The target was a MarR family winged helix-turn-helix transcriptional regulator from Pseudoalteromonas.

Target sequence: MNESPEDAFAQIVLEIFKVSGMLNTEGDIMAGEFGLSSARWKVLGATAQAAHTLTVSEIARIIGQSRQATQRLVDVMKKDLLLTVTDNPKHKRSKLVILTNKGETIYRQLWNKQLPWAAAGAEALTKSELYSTLSAMKKLSQHFAGN

Starting minibinder sequence: SQAEWALRQLRETRRAAVEYLREGKSLILARAYLRKFARALGNALRFAPENPEEIARAFREVRGAVEGDPRLREALREATRYVREDFPGFFESV

Co-folded model of the target and the binder:
């Protein structure tokens, strides 16, 4: 039983790892219908949803992966014609990542596919649980970001 | 709410697109910003339909920003292709 905050936190961490694995599997199943993985879908999503064009480092922060792992994903996705890169007029050593027409089309199809999945997932929780969990996850993300 | 999220995305992408188009020189980047705006426009029409004037105003501002350049006008037309298919009534009214 959770007798202390430290014990409760440790249990939360283990549950986060378990749920993360389950969500990656769900994402792989949905994205697999389009020849993608959950990881590549996360790159498409970060790139598509951001208001500004992003560097690889910015995408990495959004999707919660290392810059090196994100760069490998972008390189593969460039070869698959889902993404392209262009020079960054503000910072000449960093490239900006852009969705291609093919990438846009696939992301739109995935967006429409994930909507009923997300609705079903949201119904597994009460409204209070849903928004409290979101708030708590954002706090943990900020805590571990080291800023 | 999903409506609040969609309207926030519309405002942010409109601002980013107009800002870039004012002084930006890359057609590749201009197209990217217009595509981000078009996606937000479609989401706003889908999830925030009770906000027609704000949505219309955002579109007119971006359309105004591309009016002086045939390449940018075509880029906006291309970016909004799917939104025009899904919400033809909106485009008849703006």
């Amino acid at each position: 039983m959770n007798e202390s905050p430290e014990d409760a936190f440790a249990q939360i961490v283990l549950e986060i790892f378990k749920v993360s694995g389950m969500l990656n599997t769900e994402g792989d199943i949905m994205a697999g219908e389009f020849g993608l993985s959950s990881a590549r879908w996360k790159v498409l999503g970060a790139t598509a949803q951001a208001a500004h064009t992003l560097t690889v480092s910015e995408i990495a922060r959004i999707i919660g992966q290392s810059r090196q792992a994100t760069q490998r994903l972008v390189d593969v996705m460039k070869k698959d014609l889902l993404l392209t890169v262009t020079d960054n007029p503000k910072h000449k050593r960093s490239k900006l990542v852009i969705l291609t027409n093919k990438g846009e089309t696939i992301y739109r199809q995935l967006w429409n596919k994930q909507l009923p999945w997300a609705a079903a997932g949201a119904e597994a929780l009460t409204k209070s649980e849903l928004y409290s969990t979101l708030s708590a996850m954002k706090k943990l993300s900020q805590h571990f970001a080291g800023n | 709410s999903q409506a609040e999220w969609a309207l926030r995305q519309l405002r942010e992408t409109r601002r980013a697109a107009v800002e870039y188009l004012r002084e930006g020189k890359s057609l590749i980047l201009a197209r990217a910003y217009l595509r981000k705006f078009a996606r937000a426009l479609g989401n706003a029409l889908r999830f925030a339909p009770e906000n027609p004037e704000e949505i219309a105003r955002a579109f007119r501002e971006v359309r105004g920003a591309v009016e002086g350049d045939p390449r940018l006008r075509e880029a906006l037309r291309e970016a909004t292709r799917y939104v025009r298919e899904d919400f033809p009534g909106f485009f008849e009214s703006v």

All structures, and the effect of every replacement on binding, were predicted by computer rather than measured.

The first trial applied Ile28Val + Arg35Ala + Arg39Met + Arg46Phe to the binder. Ile28 had rested on target Thr86, Arg35 had hydrogen-bonded to target Asn101 and the Leu99 backbone, and Arg46 had grazed target Asn112 and Leu115. Arg39 had met target Ala48 and Tyr107, with a hydrogen bond to the Ala48 backbone and a salt bridge to Glu104. When these replacements were applied, predicted binding stayed about flat, and the starting design was retained. Val28 still met target Thr86, Ala35 only brushed Glu104, Met39 lay against Ala48, Leu99 and Glu104, and Phe46 rested on Leu115. Binder Arg81 also paired with target Glu104, so new contacts may have offset the lost ones.

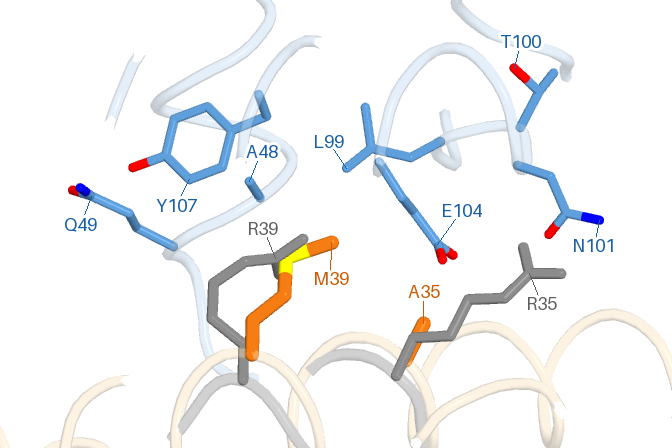
Arg39Met and Arg35Ala are shown with old side chains in gray, new ones in orange, and target residues, including Ala48, Leu99, Asn101 and Glu104, in blue. The close-ups each come from a single predicted structure, whose polar contacts are dashed; the text follows the consensus of the predictions, so the two can differ.

The second trial made Tyr33Leu in the binder's second helix, where the tyrosine had lain against target His52 and Thr53. In essence, the replacement pushed predicted binding sharply downward, and it was discarded. The variant could not be placed reliably on the target. A branched aliphatic side chain probably could not reproduce the fit of the flat phenol ring against this target loop.

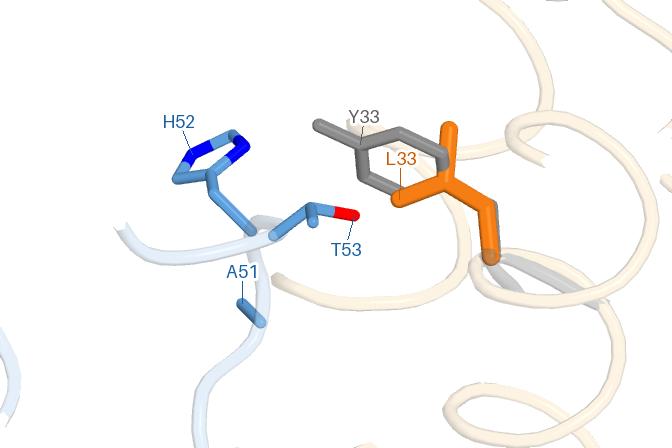
Tyr33Leu is shown with target Ala51, His52 and Thr53.

The third trial tested Lys36Leu, one turn along the same helix. The lysine had stretched across target residues Ala50 to Thr53 and hydrogen-bonded to the target backbone at Thr47 and Ala50. Under Lys36Leu, modelled binding was far worse, so the lysine stayed. No dependable complex emerged. Leucine is shorter and has no amino group to offer backbone carbonyls, which likely cost the binder a polar anchor.

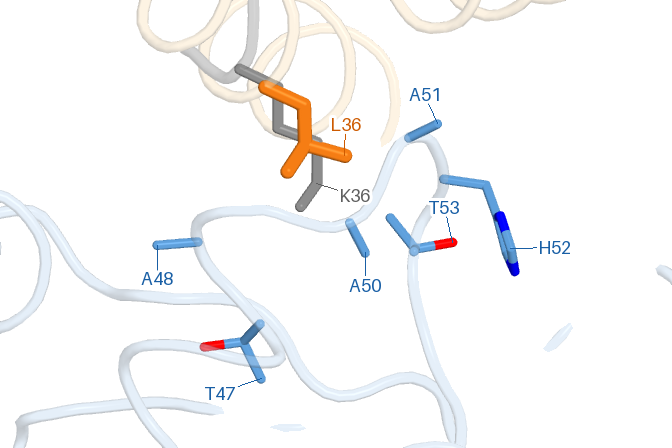
Lys36Leu is shown with target Thr47, Ala48 and Ala50 to Thr53.

The fourth trial made Arg39Ile, removing the arginine that had bonded to target Glu104 and the Ala48 backbone and leaned on Tyr107. With this replacement applied, predicted binding went up, and the variant became the best design so far. Ile39 sat against target Ala48, while binder Arg35 took over the salt bridge to target Glu104 and binder Gln9 gained a hydrogen bond to the target's Gln49 backbone. Binder Leu29 lost contact with target Thr53. A compact hydrophobic side chain may have suited the small nonpolar surface of the alanine, with a neighbor available to pair with the acid.

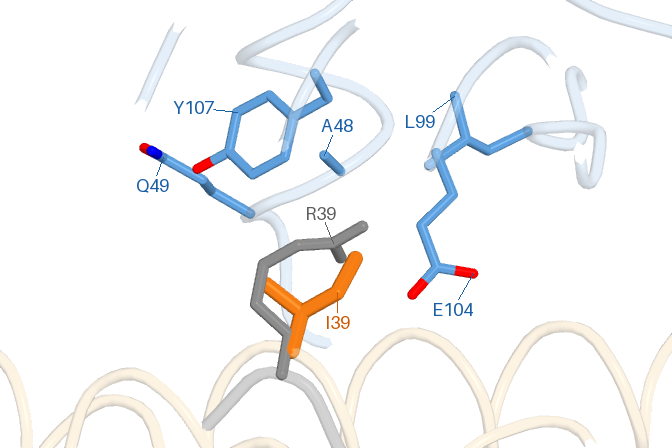
Arg39Ile is shown with target Ala48, Gln49, Leu99, Glu104 and Tyr107.

The fifth trial combined Glu12Ile + Ala32Gly + Tyr33His + Phe47Arg. On the target, Glu12 had grazed Ala51, Ala32 had touched Ile98, Tyr33 had covered His52 and Thr53, and Phe47 had met Trp111 and Leu115. Overall, the set drove computed binding far downward and was dropped. The binding position became uncertain. Losing the tyrosine, loosening a helix with glycine and placing a charge against a hydrophobic patch could each have contributed.

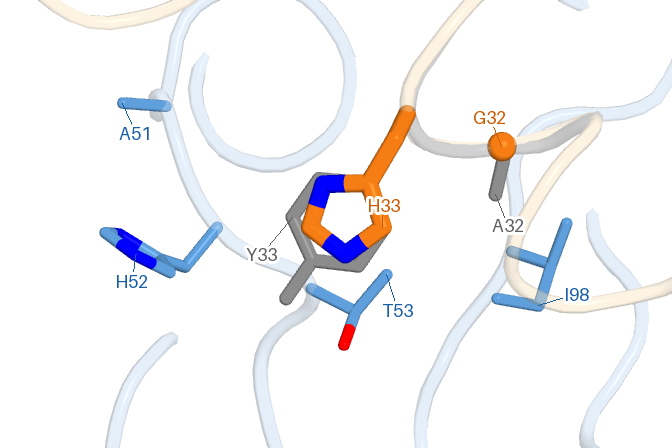
Tyr33His and Ala32Gly are laid onto the earlier design's pose beside target Ala51, His52, Thr53 and Ile98.

The sixth trial made Phe47Leu, replacing the second-helix ring that had contacted target Trp111 and Leu115. Under this replacement, predicted binding was essentially unaffected, and the best design so far was unchanged. Leu47 kept the contact with target Trp111 but not Leu115, and binder Ile39 now reached target Glu104. A smaller hydrophobic side chain appeared sufficient here.

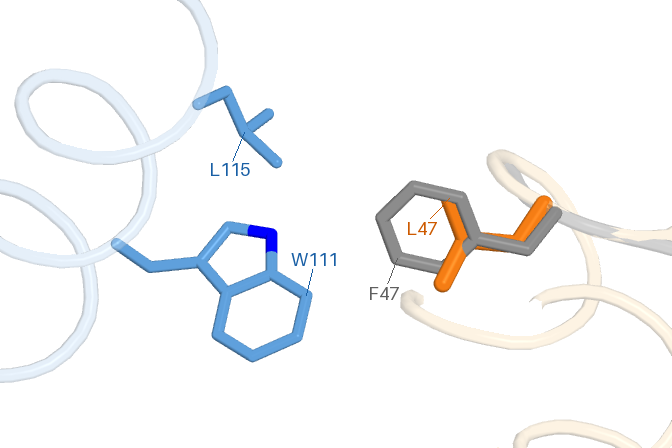
Phe47Leu is shown with target Trp111 and Leu115.

The seventh trial introduced Thr13Tyr in the binder's first helix, where the threonine had rested on target Ala51. When it was applied, expected binding went down steeply, and the threonine was kept. No trustworthy arrangement of the two proteins was found. The space against the target loop was probably too tight for a large aromatic ring.

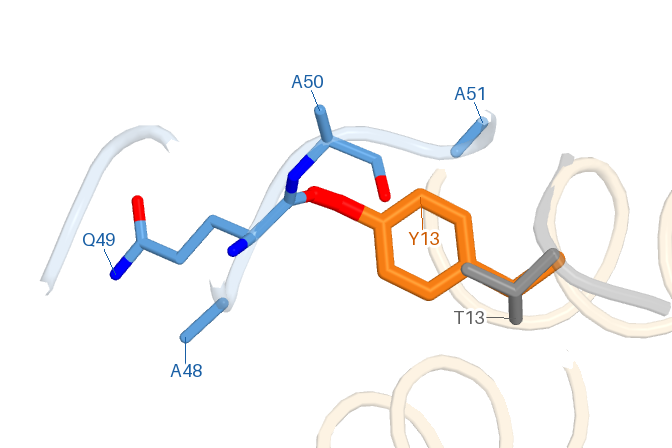
Thr13Tyr is shown with target Ala48, Gln49, Ala50 and Ala51.

The eighth trial made Phe91Met in the binder's fifth helix, at a position with no persistent target contact. In effect, the replacement pushed predicted binding upward, and it was carried forward with Arg39Ile. Met91 also stayed off the interface, although binder Ile39 gained a contact with target Glu104. The contacts did not clearly explain the improvement, which may have reflected a shift in the binder's own packing.

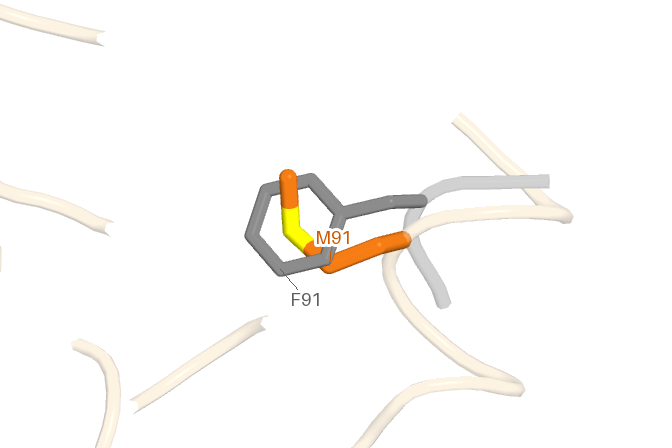
Phe91Met is shown with no target residue near enough to draw.

The ninth trial tested Phe87Tyr, at a binder loop residue that had not consistently touched the target. Under Phe87Tyr, modelled binding was about the same, and the replacement was not adopted. The tyrosine made no lasting target contact either, so its added hydroxyl presumably had nothing to offer the interface.

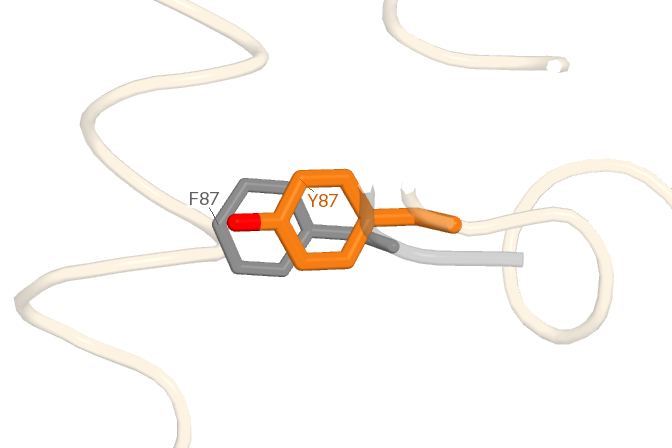
Phe87Tyr is shown with no target residue within drawing range.

The tenth trial combined Arg35Gln + Arg46Gln + Phe47Leu + Glu85Gln. Arg35 had lain along target Leu99 to Asn101, hydrogen-bonding at both ends of that stretch and forming a salt bridge with Glu104. Arg46 had touched target Leu115, Phe47 had touched Trp111, and Glu85 had paired with Arg108. With the set applied, predicted binding went up, and all four replacements entered the best design so far. Gln35 kept the bond to the target's Leu99 backbone and hydrogen-bonded to Glu104, while Gln85 only skimmed target Arg108. Target Trp111 formed a hydrogen bond with binder Gln46 and lay against binder Leu47 and Asn43. Closer engagement of this tryptophan was a plausible cause, but no single replacement could be credited.

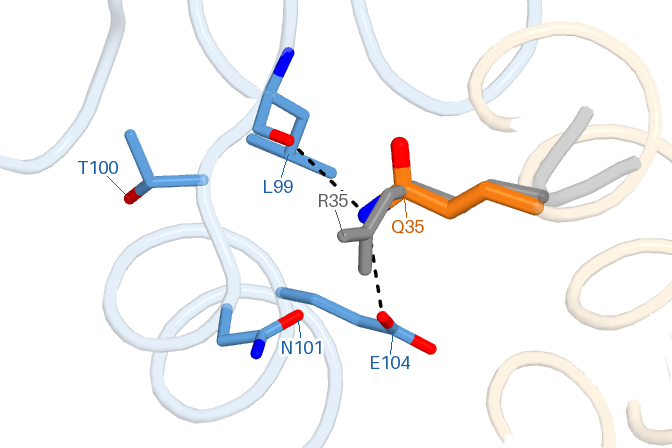
Arg35Gln is shown with target Leu99, Thr100, Asn101 and Glu104.

The eleventh trial made Ala32Leu + Tyr33Met + Gln35Glu + Asp86Tyr. Ala32 had touched target Ile98, and Tyr33 had lain on target His52 and Thr53, now hydrogen-bonding to the histidine. Gln35 had bonded to target Leu99 and Glu104, and Asp86 had formed a salt bridge with target Arg108. Taken together, the replacements sent computed binding far downward and were rejected. No reliable complex was obtained. Crowding at position 32, loss of the ring, repulsion between binder Glu35 and target Glu104, and the removed salt bridge were all possible causes.

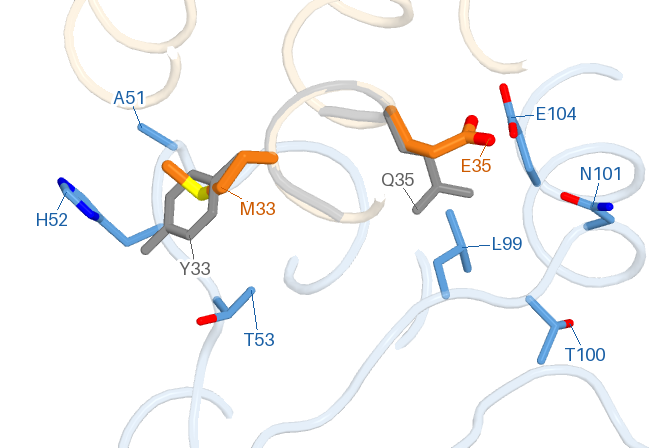
Tyr33Met and Gln35Glu are laid onto the earlier design's pose near target His52, Thr53, Leu99 and Glu104.

The twelfth trial tested Leu29Phe + Tyr33Phe + Gln46Glu + Leu47Met. Leu29 had nestled against target Pro89 and Leu96, Tyr33 had engaged target His52 and Thr53, and both Gln46 and Leu47 had contacted target Trp111. Under this set, predicted binding was far worse, and none of it was kept. The binder had no well-defined placement. Phe33 lacked the hydroxyl for bonding to target His52, and Phe29 may have been too bulky, but these effects could not be separated from those of the other replacements.

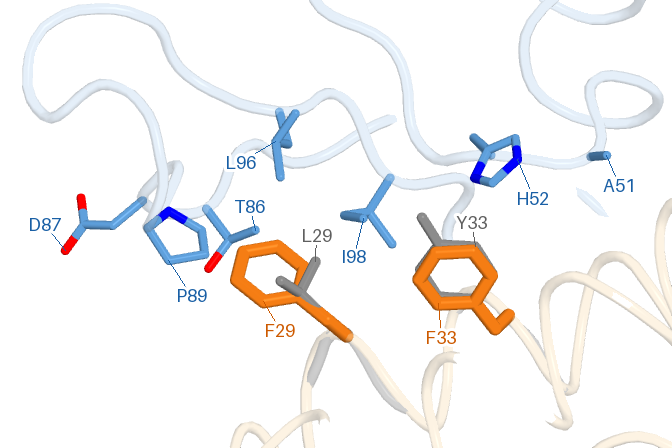
Leu29Phe and Tyr33Phe are laid onto the earlier design's pose near target His52, Thr86, Pro89, Leu96 and Ile98.

The thirteenth trial made Ala16His in the binder's first helix, where the alanine had touched target Ala51 and His52. When it was applied, modelled binding went down, so the alanine remained. His16 touched the same residues, but binder Tyr33 traded its hydrogen bond to target His52 for one to the Thr53 backbone. The larger side chain may have disturbed the fit of the neighboring tyrosine against the loop.

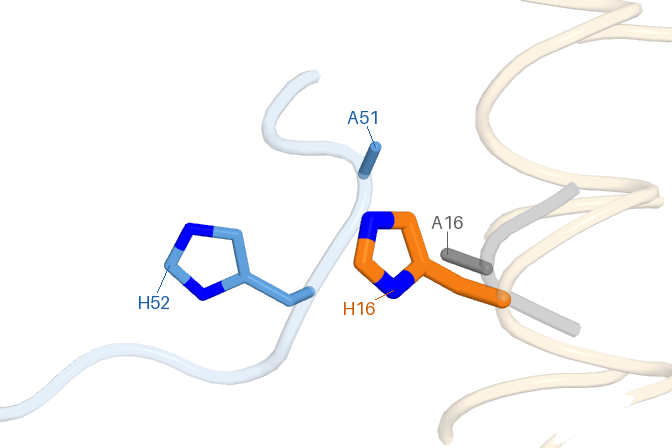
Ala16His is shown with target Ala51 and His52.

The fourteenth trial introduced Leu29Arg, replacing the second-helix leucine that had met target Pro89 and Leu96. Put simply, it pushed predicted binding steeply downward, and it was set aside. The complex could not be modelled with confidence. A long, charged side chain was probably a poor match for this nonpolar patch.

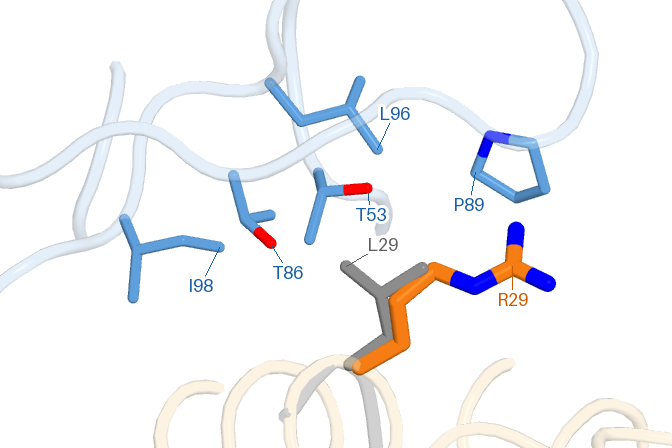
Leu29Arg is laid onto the earlier design's pose beside target Thr53, Thr86, Pro89, Leu96 and Ile98.

The fifteenth trial, Gln35Arg, restored the binder's original residue where glutamine had hydrogen-bonded to target Glu104 and the Leu99 backbone. Under Gln35Arg, expected binding was largely unaffected, and the glutamine stayed. Arg35 kept the backbone bond and regained its hydrogen bond to target Asn101 and salt bridge to Glu104, while binder Lys36 added a bond to the target's His52 backbone. Either polar side chain seemed adequate, suggesting that the gain in the tenth trial owed more to the other replacements.

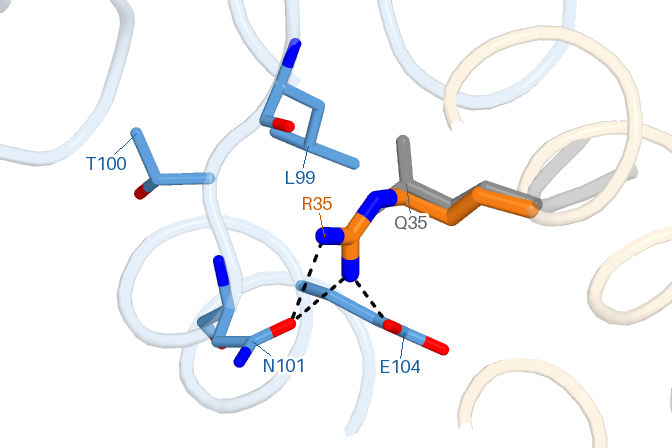
Gln35Arg is shown with target Leu99, Thr100, Asn101 and Glu104.

The sixteenth trial combined Ser1Glu + Ala16Pro + Arg81His + Asp86Glu. Ser1 had made no stable contact, and Ala16 had touched target Ala51 and His52. From the binder's fourth helix, Arg81 and Asp86 had formed salt bridges with target Glu104 and Arg108, respectively. With these replacements applied, predicted binding fell sharply, and they were discarded. No credible binding position remained. Proline could have distorted the first helix, although it was not tested alone.

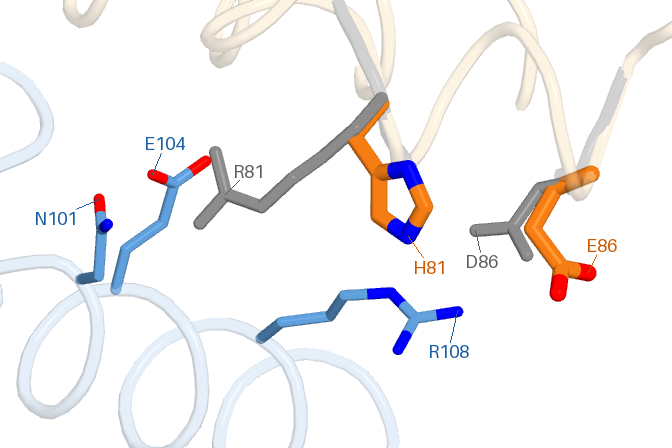
Arg81His and Asp86Glu are laid onto the earlier design's pose beside target Asn101, Glu104 and Arg108.

The seventeenth trial tested Arg81His by itself, replacing the arginine that had paired with target Glu104. In essence, it moved computed binding in neither direction, and the arginine was retained. His81 made no lasting target contact. That salt bridge therefore appeared dispensable, and its loss alone was unlikely to explain the preceding result.

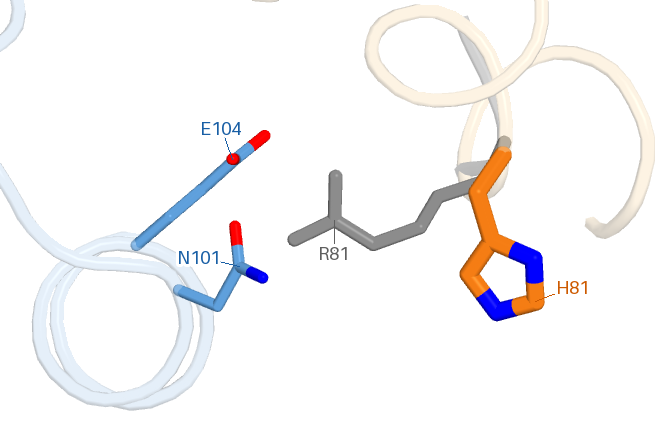
Arg81His is shown with target Asn101 and Glu104.

The best design overall carried Arg35Gln + Arg39Ile + Arg46Gln + Phe47Leu + Glu85Gln + Phe91Met. It was predicted to bind far better than the starting design, and its interface was modelled with confidence.

Final sequence: SQAEWALRQLRETRRAAVEYLREGKSLILARAYLQKFAIALGNALQLAPENPEEIARAFREVRGAVEGDPRLREALREATRYVRQDFPGFMESV

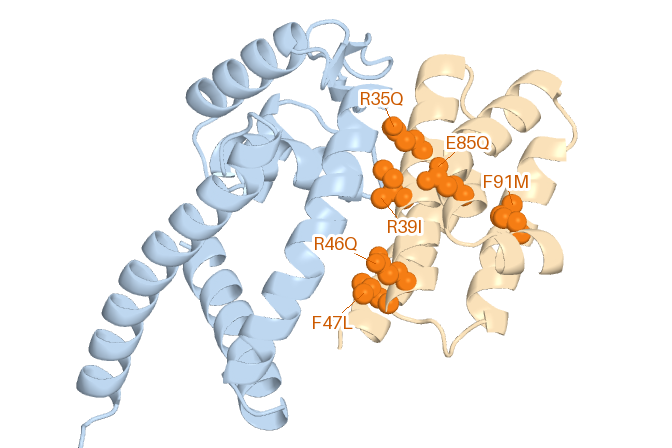
The whole final complex is shown with the target in pale blue, the binder in pale orange, and side chains that differ from the start as orange spheres.

The predictions favored a binder whose second helix carried most of the interface. Its clearest needs were Tyr33, offering a ring and a hydroxyl to the target loop at His52 and Thr53, Lys36, bonding to the target backbone at Thr47 and Ala50, and hydrophobic Leu29 against target Pro89 and Leu96. Isoleucine was preferred to arginine at binder position 39, facing target Ala48. Position 35 accepted glutamine or arginine as a hydrogen-bond donor to target Leu99 and Glu104, and position 47 accepted leucine or phenylalanine against target Trp111, which binder Asn43 and Gln46 also engaged in the best design. Methionine was favored over phenylalanine at binder position 91, away from the interface.

The predictions argued against enlarging binder Thr13 or Ala16 beside target Ala51, placing arginine at position 29, or exchanging Lys36 for leucine, and every variant lacking Tyr33 fared far worse. They also gave little reason to pursue salt bridges to target Glu104, since one could be added or removed with almost no change in predicted binding.